# Nanobody variants against a Caulobacter polyketide cyclase / dehydrase and lipid transport protein

Target sequence: MILETEIDIAAPPTKVWRTLSEFGAYPRWHPHWEIEGVPVQGARLYIRIGSNPEKRMRVRARVIGMAPGEEVAFRSGPFFARSYEYFRLEPSKRGTLLRHTNEITGLAALQFKFKEEYEKLVRIYDFRLEALAKYVTTSTPLKAVARSRPRTRI

Starting nanobody (binder), numbered sequentially along the chain: QVQLVESGGGLVQPGGSLRLSCAASGFTFSDYDMAWFRQAPGKEREGVSWLGRKGSPTTYVDSVKDRFTISRHNANNTVYLQMNMLKPEDTAIYYCAALRINLDYGLLTVLEYWGQGTQVTVSS

Folding the sequences together gives this model.
């Protein structure tokens, strides 16, 4: 089973790529994920997932693709049921076309071939891509706002 | 506490039959998919059969289709694997598993409970 979603982002590919590849910074933009691990091909990750940051569950994953400026990919699930997510980007007229592909195999595929489950996943993936697009196109980045000020007082 | 206890393994001649049982306790049995896996010497554990909790189809690995039958009896919290026309390549430790598989935000979340396994040996 394969799900595809995409978004055209008014930002340069280098900025979109930096946002995708800086795993430690995911909580700044990603509505559901916090990643523990390094952005390196073959790396084992723990991804904490959930809408409520205080109640996230920890899921084992692996980096299965890391092509700088082009692709980052994740695999989750045990040997009998797997989910593969690919984030691919390329230049576009407006900036960057970001394409997300999710391939679901094994026992998990039997559960998610129904239309209602498919549509729920597509809406979640669209929401996630929109959050990334909003973050990279904001004229006032949150990083700049969080800057500490020096104190010179008595 | 969760327990899965397999029984019914043993030594059998080629062409023979065995019935494996798995008694489950410590969880709501009807909420879980049930599966049988096996691990032959020197090989990785592989899925044999799966029986869903809610309208999910029964599935079998190709090598056991038409020879093995999975079933469950929810009132007794038990899952079975009827194995017919056994072959030497069916020799393995057979494991019962209780599974809940969800896809959350692109990631698989799997609750998995495993039994200790029961040996099946098919030999002349």
């Amino acid at each position: 089973m394969i799900l595809e979603t995409e978004i055209d982002i008014a930002a340069p590919p280098t900025k979109v790529w930096r946002t995708l590849s800086e795993f430690g910074a995911y909580p700044r933009w990603h509505p559901h994920w916090e990643i523990e691990g390094v952005p390196v091909q073959g790396a084992r990750l723990y991804i904490r997932i959930g809408s409520n940051p205080e109640k996230r569950m920890r899921v084992r994953a692996r980096v299965i693709g890391m092509a700088p400026g082009e692709e980052v990919a994740f695999r989750s699930g045990p040997f009998f049921a797997r989910s593969y997510e690919y984030f691919r980007l390329e230049p576009s007229k407006r900036g960057t076309l970001l394409r997300h592909t999710n391939e679901i195999t094994g026992l998990a595929a039997l559960q998610f071939k129904f239309k209602e489950e498919y549509e729920k996943l597509v809406r979640i993936y669209d929401f996630r891509l929109e959050a990334l697009a909003k973050y990279v196109t904001t004229s006032t980045p949150l990083k700049a706002v969080a800057r500490s000020r020096p104190r010179t007082r008595i | 506490q969760v327990q899965l206890v397999e029984s019914g393994g043993g030594l059998v001649q080629p062409g023979g039959s065995l019935r494996l049982s798995c008694a489950a306790s410590g969880f709501t049995f009807s909420d879980y998919d049930m599966a049988w896996f096996r691990q032959a010497p020197g090989k990785e554990r592989e899925g044999v059969s799966w029986l869903g909790r809610k309208g999910s189809p029964t599935t079998y690995v190709d090598s056991v289709k038409d020879r093995f039958t999975i079933s469950r009896h929810n009132a007794n919290n038990t899952v079975y694997l009827q194995m017919n026309m056994l072959k030497p390549e069916d020799t393995a430790i057979y494991y019962c598993a209780a599974l809940r598989i969800n896809l959350d935000y692109g990631l698989l979340t799997v609750l998995e409970y495993w039994g200790q396994g029961t040996q099946v040996t098919v030999s002349s």

All structures and binding effects reported here were computed rather than measured.

## Y105F + T109V

Y105F + T109V, compared with the starting design, was predicted to enhance affinity. In CDR3, F105 kept the tyrosine's contacts with target H32, I49 and G50 and its backbone hydrogen bond to target W33, while losing one to target R128. V109, like the threonine, lay against target M57. Each swap removed a hydroxyl, which may have suited these largely nonpolar neighbours. This candidate became the parent sequence.

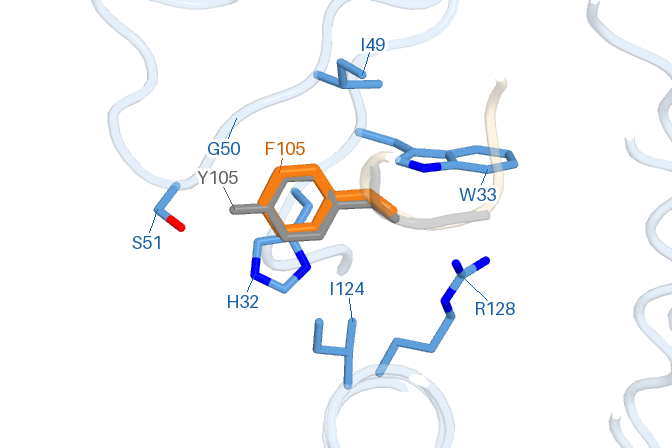
Y105F near target H32, W33, I49 and G50, with the old side chain gray, the new one orange and target residues blue. These views use one predicted model apiece and draw its polar contacts as dashes; the text goes by what most predictions agree on, which may be fewer bonds.

## V109D + E112R

Bearing V109D + E112R, the binder was predicted to bind far less strongly. D109 placed a carboxylate against target M57 and V59, where valine had offered M57 a hydrocarbon surface. R112, also in CDR3, rested on target P78 and F80, which the glutamate had only grazed. Desolvating charges beside nonpolar residues was a plausible cost, and the parent sequence was retained.

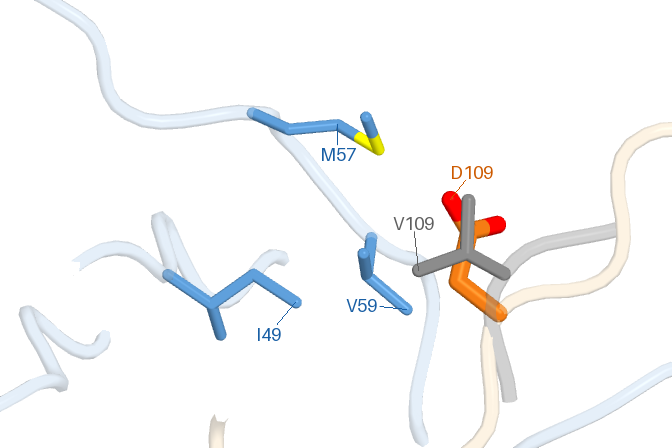
V109D beside target I49, M57 and V59.

## N102Y + L108Y

The N102Y + L108Y variant was modelled as much less able to bind. Binder L108 had nestled among target S76, G77, A81, R82, S83 and A108. In an altered pose, Y108 instead met target I49, M57 and V59 and hydrogen-bonded to target W33. Y102 reached target M57, whereas the asparagine had brushed target Q111, and binder I101 lost its hold on target L107, A108 and Q111. The leucine's site may have been too small for tyrosine.

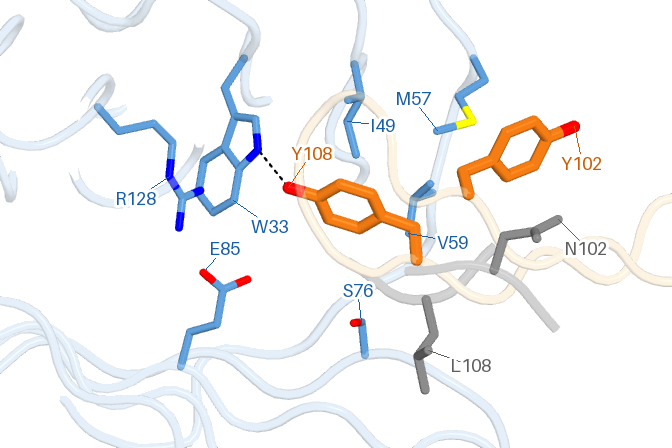
L108Y and N102Y with target W33, I49, M57 and V59.

## L99K + L108F

Carrying L99K + L108F, the predicted complex appeared far less stable than that of the parent sequence. No reliable binding geometry emerged, so new contacts could not be assigned. The swaps put a charge on the CDR3 position that had covered target F80, and a rigid ring on the one beside target A81 to S83. Either could have been disruptive.

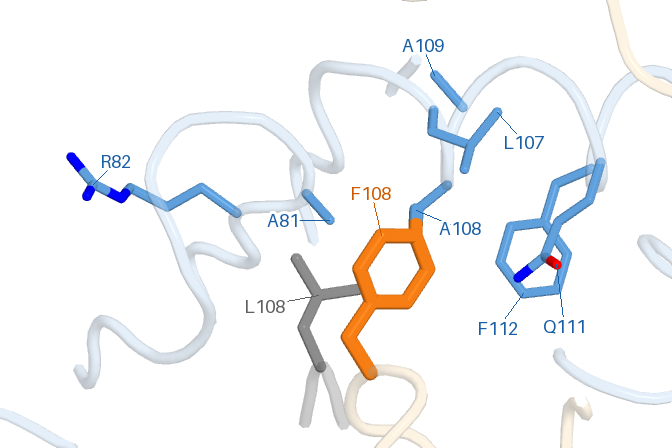
L108F near target A81, R82, L107 and A108.

## D104R + G106E

Computed affinity following D104R + G106E turned out much lower, and the binder could not be placed with confidence. In the parent sequence, D104 had only skimmed target I49 and M57, while G106 had formed a backbone hydrogen bond to target S83. Glycine permits close approach and unusual backbone angles, and glutamate may have allowed neither.

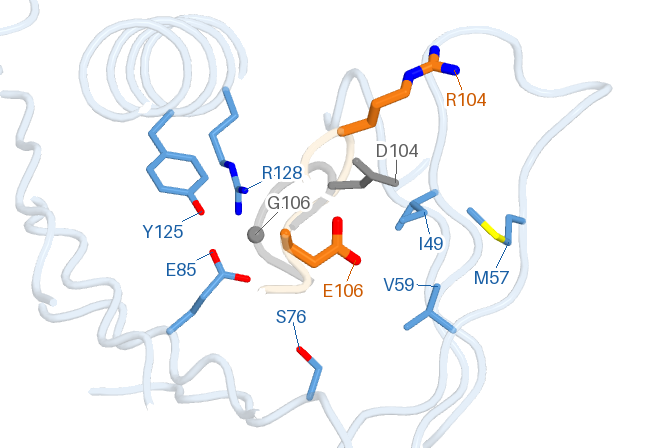
G106E and D104R laid onto the parent pose, near target I49, M57, E85 and Y125.

## I101L + L107P

In the model, I101L + L107P seemed unfavorable to binding. The binder settled differently: L101 touched target F112 instead of A81, L107, A108 and Q111, and P107 met target I104 and F112 instead of W33, I47, V59 and S76. The backbone hydrogen bonds of binder F105 and L108 were also lost. Proline restricts the backbone and may have reshaped CDR3.

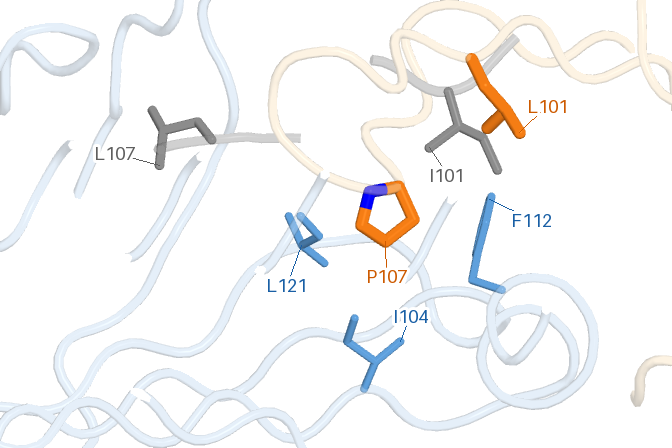
L107P and I101L near target I104, F112 and L121, with the old binder laid onto the new pose.

## L108Y + V109L

L108Y + V109L was predicted to reduce affinity sharply relative to the parent sequence. No dependable pose was obtained to show what replaced the contacts of binder L108 around target S83, or of V109 with target M57. Both swaps added bulk, and the result again suggested little room for an aromatic ring at binder position 108.

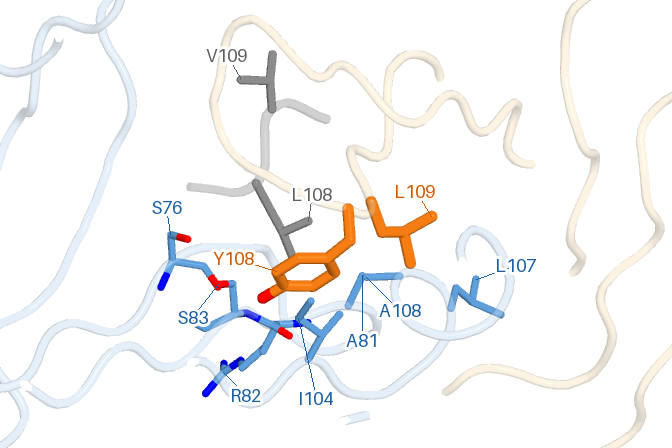
L108Y and V109L laid onto the parent pose, near target S76, A81, R82 and S83.

## T58P + L103F

With T58P + L103F, the binder was expected to bind more strongly. F103 kept the leucine's contacts with target I104, F112 and L121 and added target S83, suggesting that the ring filled this hydrophobic site more completely. Neither residue at CDR2 position 58 engaged the target consistently, although proline might have stiffened that loop. The gain came despite binder L107 and L108 losing contact with target S76, and the candidate became the parent sequence.

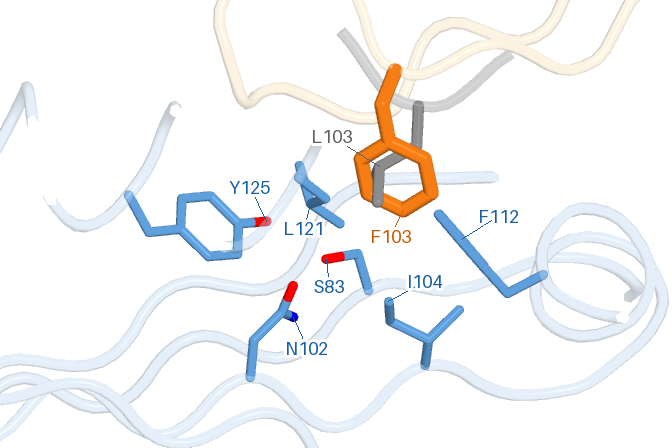
L103F among target S83, I104, F112 and L121.

## L99G + E112S

L99G + E112S left the binder far less able to bind in the prediction. Binder L99 had lain against target F80, and E112 against target P78 and F80, but neither smaller replacement maintained a contact. The binder shifted, and its F103 left target S83. Stripping side chains from around target F80 probably weakened a hydrophobic anchor.

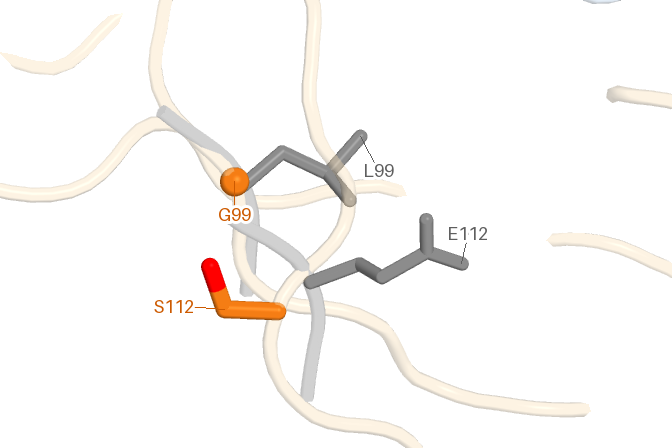
E112S and L99G with the old binder laid onto the new pose and no target residue close enough to be drawn.

## G106F + V110I

With G106F + V110I, the modelled complex appeared much less stable. The glycine had sat lightly among target W33, E85, L121, I124, Y125 and R128, whereas F106 only grazed the last two. I110 kept the valine's contact with target F80 but exchanged P78 for A81. The pose changed, drawing binder I101 off target L107 and A108, perhaps because the ring could not fit where glycine had been.

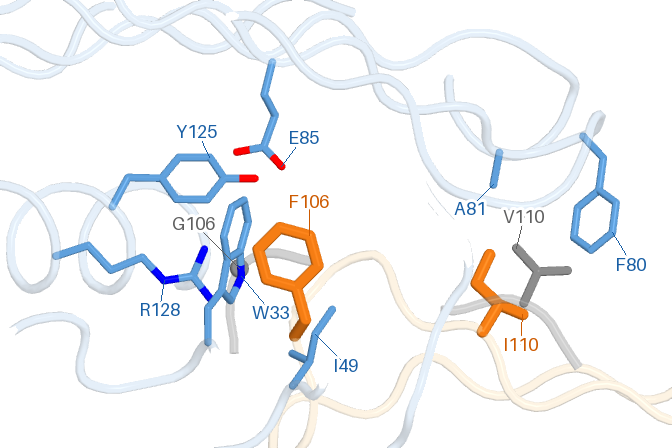
G106F and V110I with target F80, A81, Y125 and R128.

## L99F + L107M

Predicted affinity after L99F + L107M was lower. F99 retained target F80 and additionally reached target L107, while M107 reproduced the leucine's contacts with target W33, I47, I49 and V59. Elsewhere, binder R45, T59 and F103 lost target F79, L110 and S83, respectively. Both swaps preserved hydrophobicity, so their different shapes may have disturbed the surrounding fit.

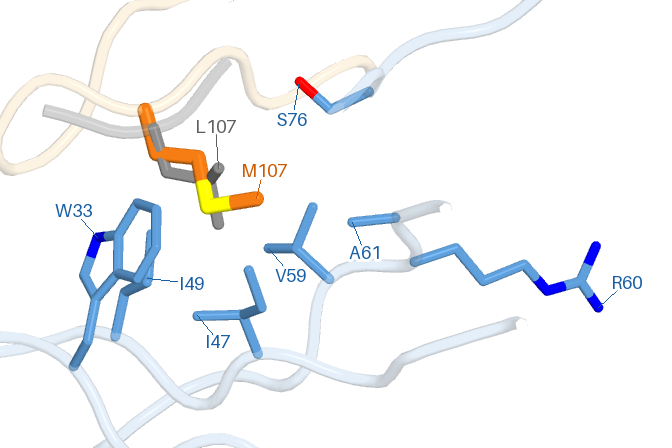
L107M among target W33, I47, I49 and V59.

## D31N + N102F

Placed in the parent sequence, D31N + N102F seemed favorable to predicted binding. Neither position 31 in CDR1 nor 102 in CDR3 made a persistent target contact before or after, so direct contacts did not explain the gain. Any effect may have been indirect: binder S56 acquired a hydrogen bond to target K113, I101 reached target A81 and D104 met target I49, although E112 lost target F80. This candidate became the parent sequence.

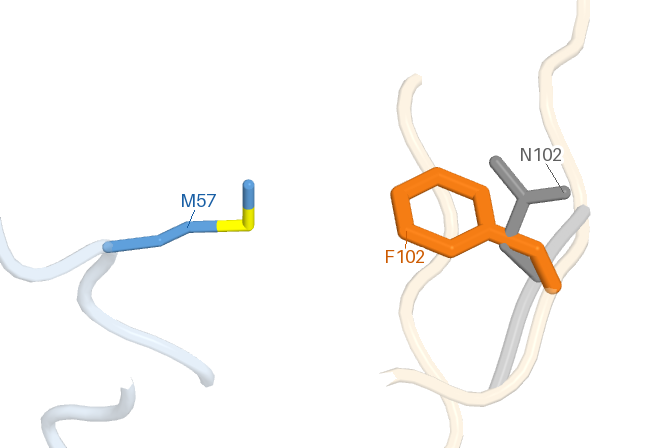
N102F with target M57.

## F103S + F105N

F103S + F105N was predicted to reduce affinity greatly. Of the phenylalanine's partners, S103 retained only target L121, adding a hydrogen bond to target E117. N105 kept target G50 but lost H32, I49 and the backbone hydrogen bond to W33. The binder was repositioned, and the new polar contact apparently could not offset the vacated hydrophobic site and lost backbone bond.

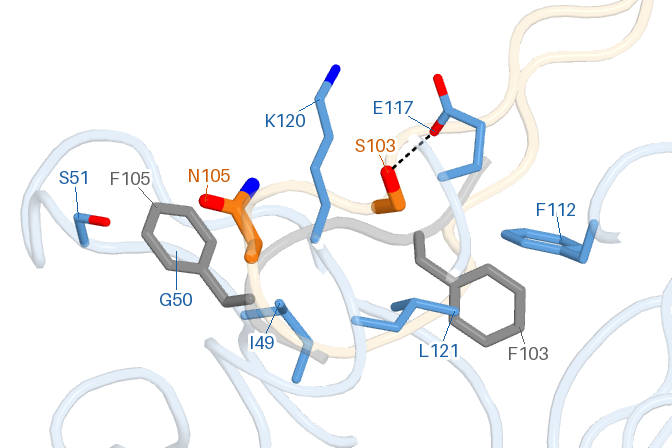
F105N and F103S near target G50, F112, E117 and L121.

## I101Q + G106I

Bearing I101Q + G106I, the binder was computed to bind far more weakly, and its placement was uncertain. Binder I101 had contacted target A81, L107, A108 and Q111, and the G106 backbone had hydrogen-bonded to target Y125. As with glutamate and phenylalanine, a side chain at position 106 may have obstructed the loop's approach.

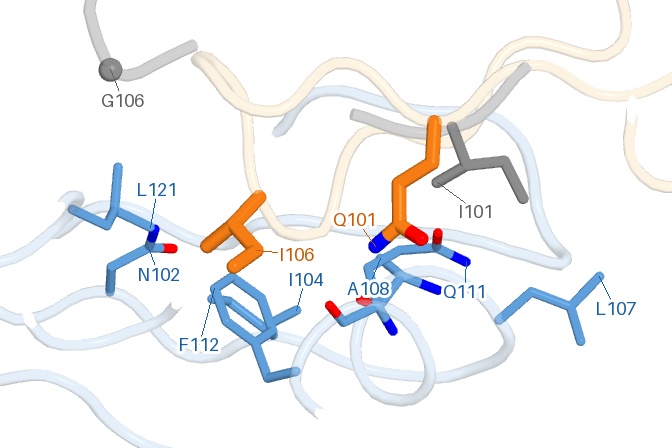
G106I and I101Q laid onto the parent pose, near target L107, A108, Q111 and L121.

## F102D + L108G

The F102D + L108G variant was predicted to be much less able to bind. Binder position 102 remained without a lasting contact. G108 gave up the leucine's contacts with target R82, S83 and A108 and merely brushed target V59 as the binder moved. Together with the aromatic swaps, this suggested that position 108 needed a side chain of intermediate size.

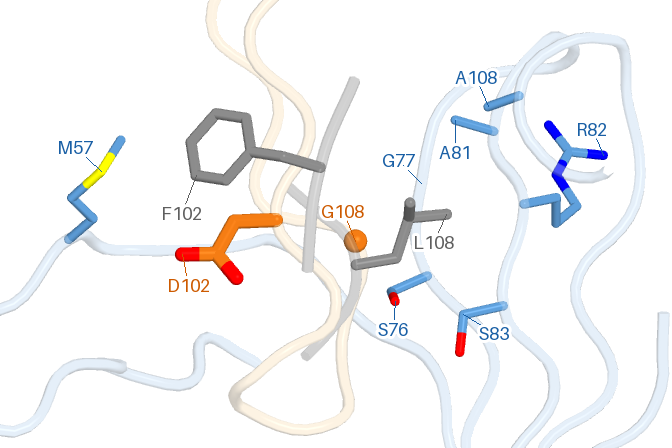
L108G and F102D with target M57, R82, S83 and A108.

## I101Q + D104M

Carrying I101Q + D104M, the complex appeared less stable in the model. Q101 hydrogen-bonded to the backbone of target L107 and A108 and still rested on L107, but lost the isoleucine's contacts with target A81 and Q111. M104, like the aspartate, touched target I49, while binder F105 lost that contact. The new hydrogen bonds may not have repaid the burial of a polar amide.

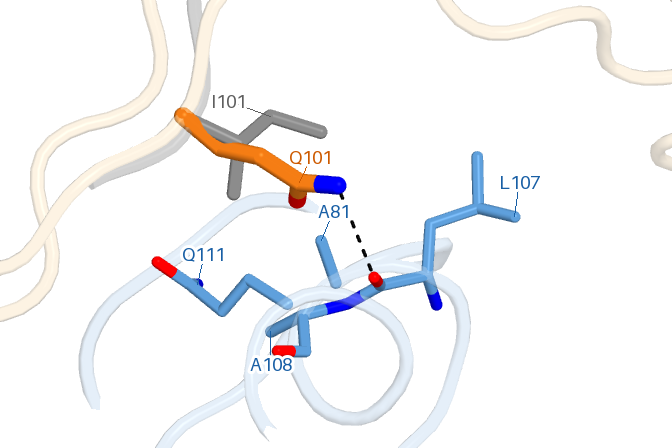
I101Q beside target A81, L107, A108 and Q111.

## L99H + F105Q

Modelled affinity following L99H + F105Q turned out far lower. H99 still met target F80, though with a more polar surface than leucine. Q105 touched and hydrogen-bonded to target H32 but lost target I49, G50 and the backbone bond to W33. Either change could have accounted for the decline.

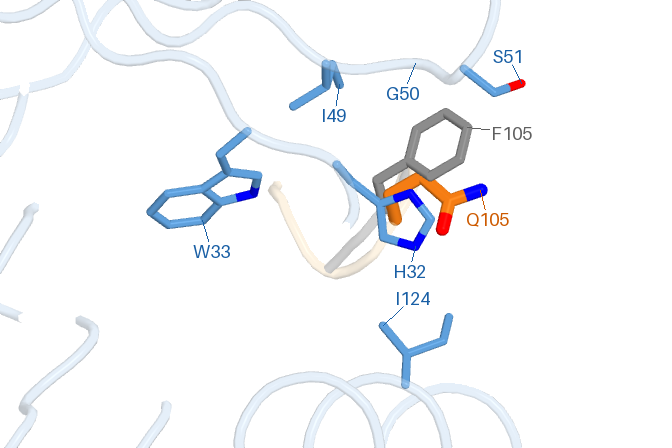
F105Q near target H32, W33, I49 and G50.

## R53H + F105S

R53H + F105S seemed essentially inconsequential for predicted binding. CDR2 position 53 made no sustained contact with either residue. S105 lost target G50 but kept H32, I49 and the backbone hydrogen bond to W33. That bond, absent with asparagine and glutamine, may therefore have mattered more than an aromatic ring. The parent sequence was retained.

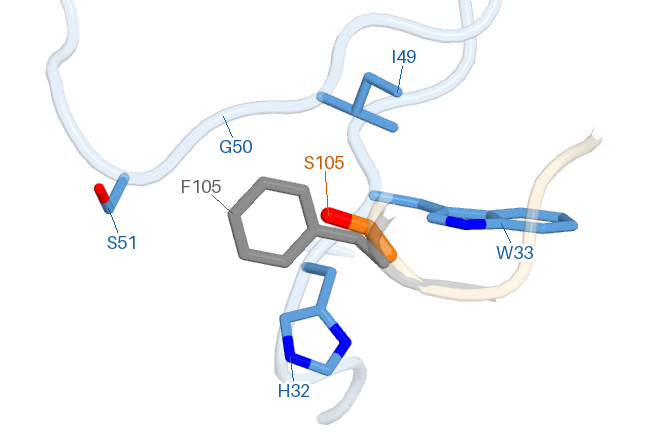
F105S near target H32, W33 and I49.

## Final design and target preferences

The best design carried D31N + T58P + N102F + L103F + Y105F + T109V. It was predicted to bind far better than the starting nanobody, with a confidently modelled interface.

Final sequence: QVQLVESGGGLVQPGGSLRLSCAASGFTFSNYDMAWFRQAPGKEREGVSWLGRKGSPPTYVDSVKDRFTISRHNANNTVYLQMNMLKPEDTAIYYCAALRIFFDFGLLVVLEYWGQGTQVTVSS

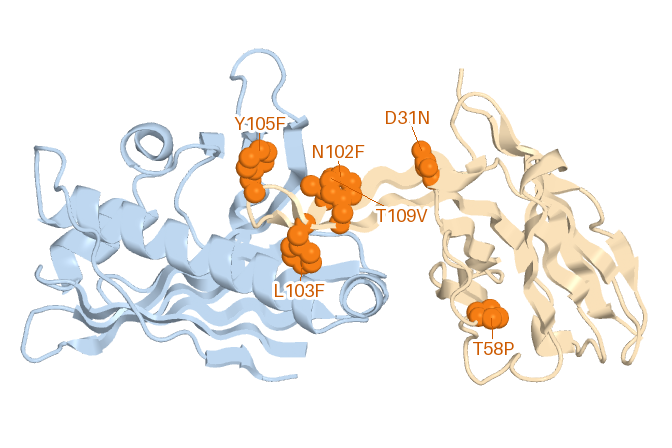
The whole final complex, with the target pale blue, the binder pale orange and side chains differing from the start as orange spheres.

The predictions favored a largely hydrophobic CDR3 of closely matched shape. Because swaps were made in pairs, preferences at single positions remained inferences. Binder F103 supplied a large nonpolar group for target I104, F112 and L121. Branched aliphatic side chains suited the neighbouring sites: binder I101 against target L107 and A108, L107 against target W33, I47, I49 and V59, L108 against target R82 and S83, and V109 against target M57. Binder L99 and V110, with framework F37 and W114, surrounded target F80, while CDR2 W50 covered target L107 and L110.

The backbone also contributed. Binder position 105 accepted phenylalanine or serine, both of which preserved the hydrogen bond to target W33, and glycine was favored at 106, whose backbone bonded to target Y125. The predictions argued against any side chain tried at binder position 106, aromatics or glycine at 108, proline or methionine at 107, leucine at 101, the tested replacements of L99, and polar or charged residues at 101 and 103 or a charge at 109.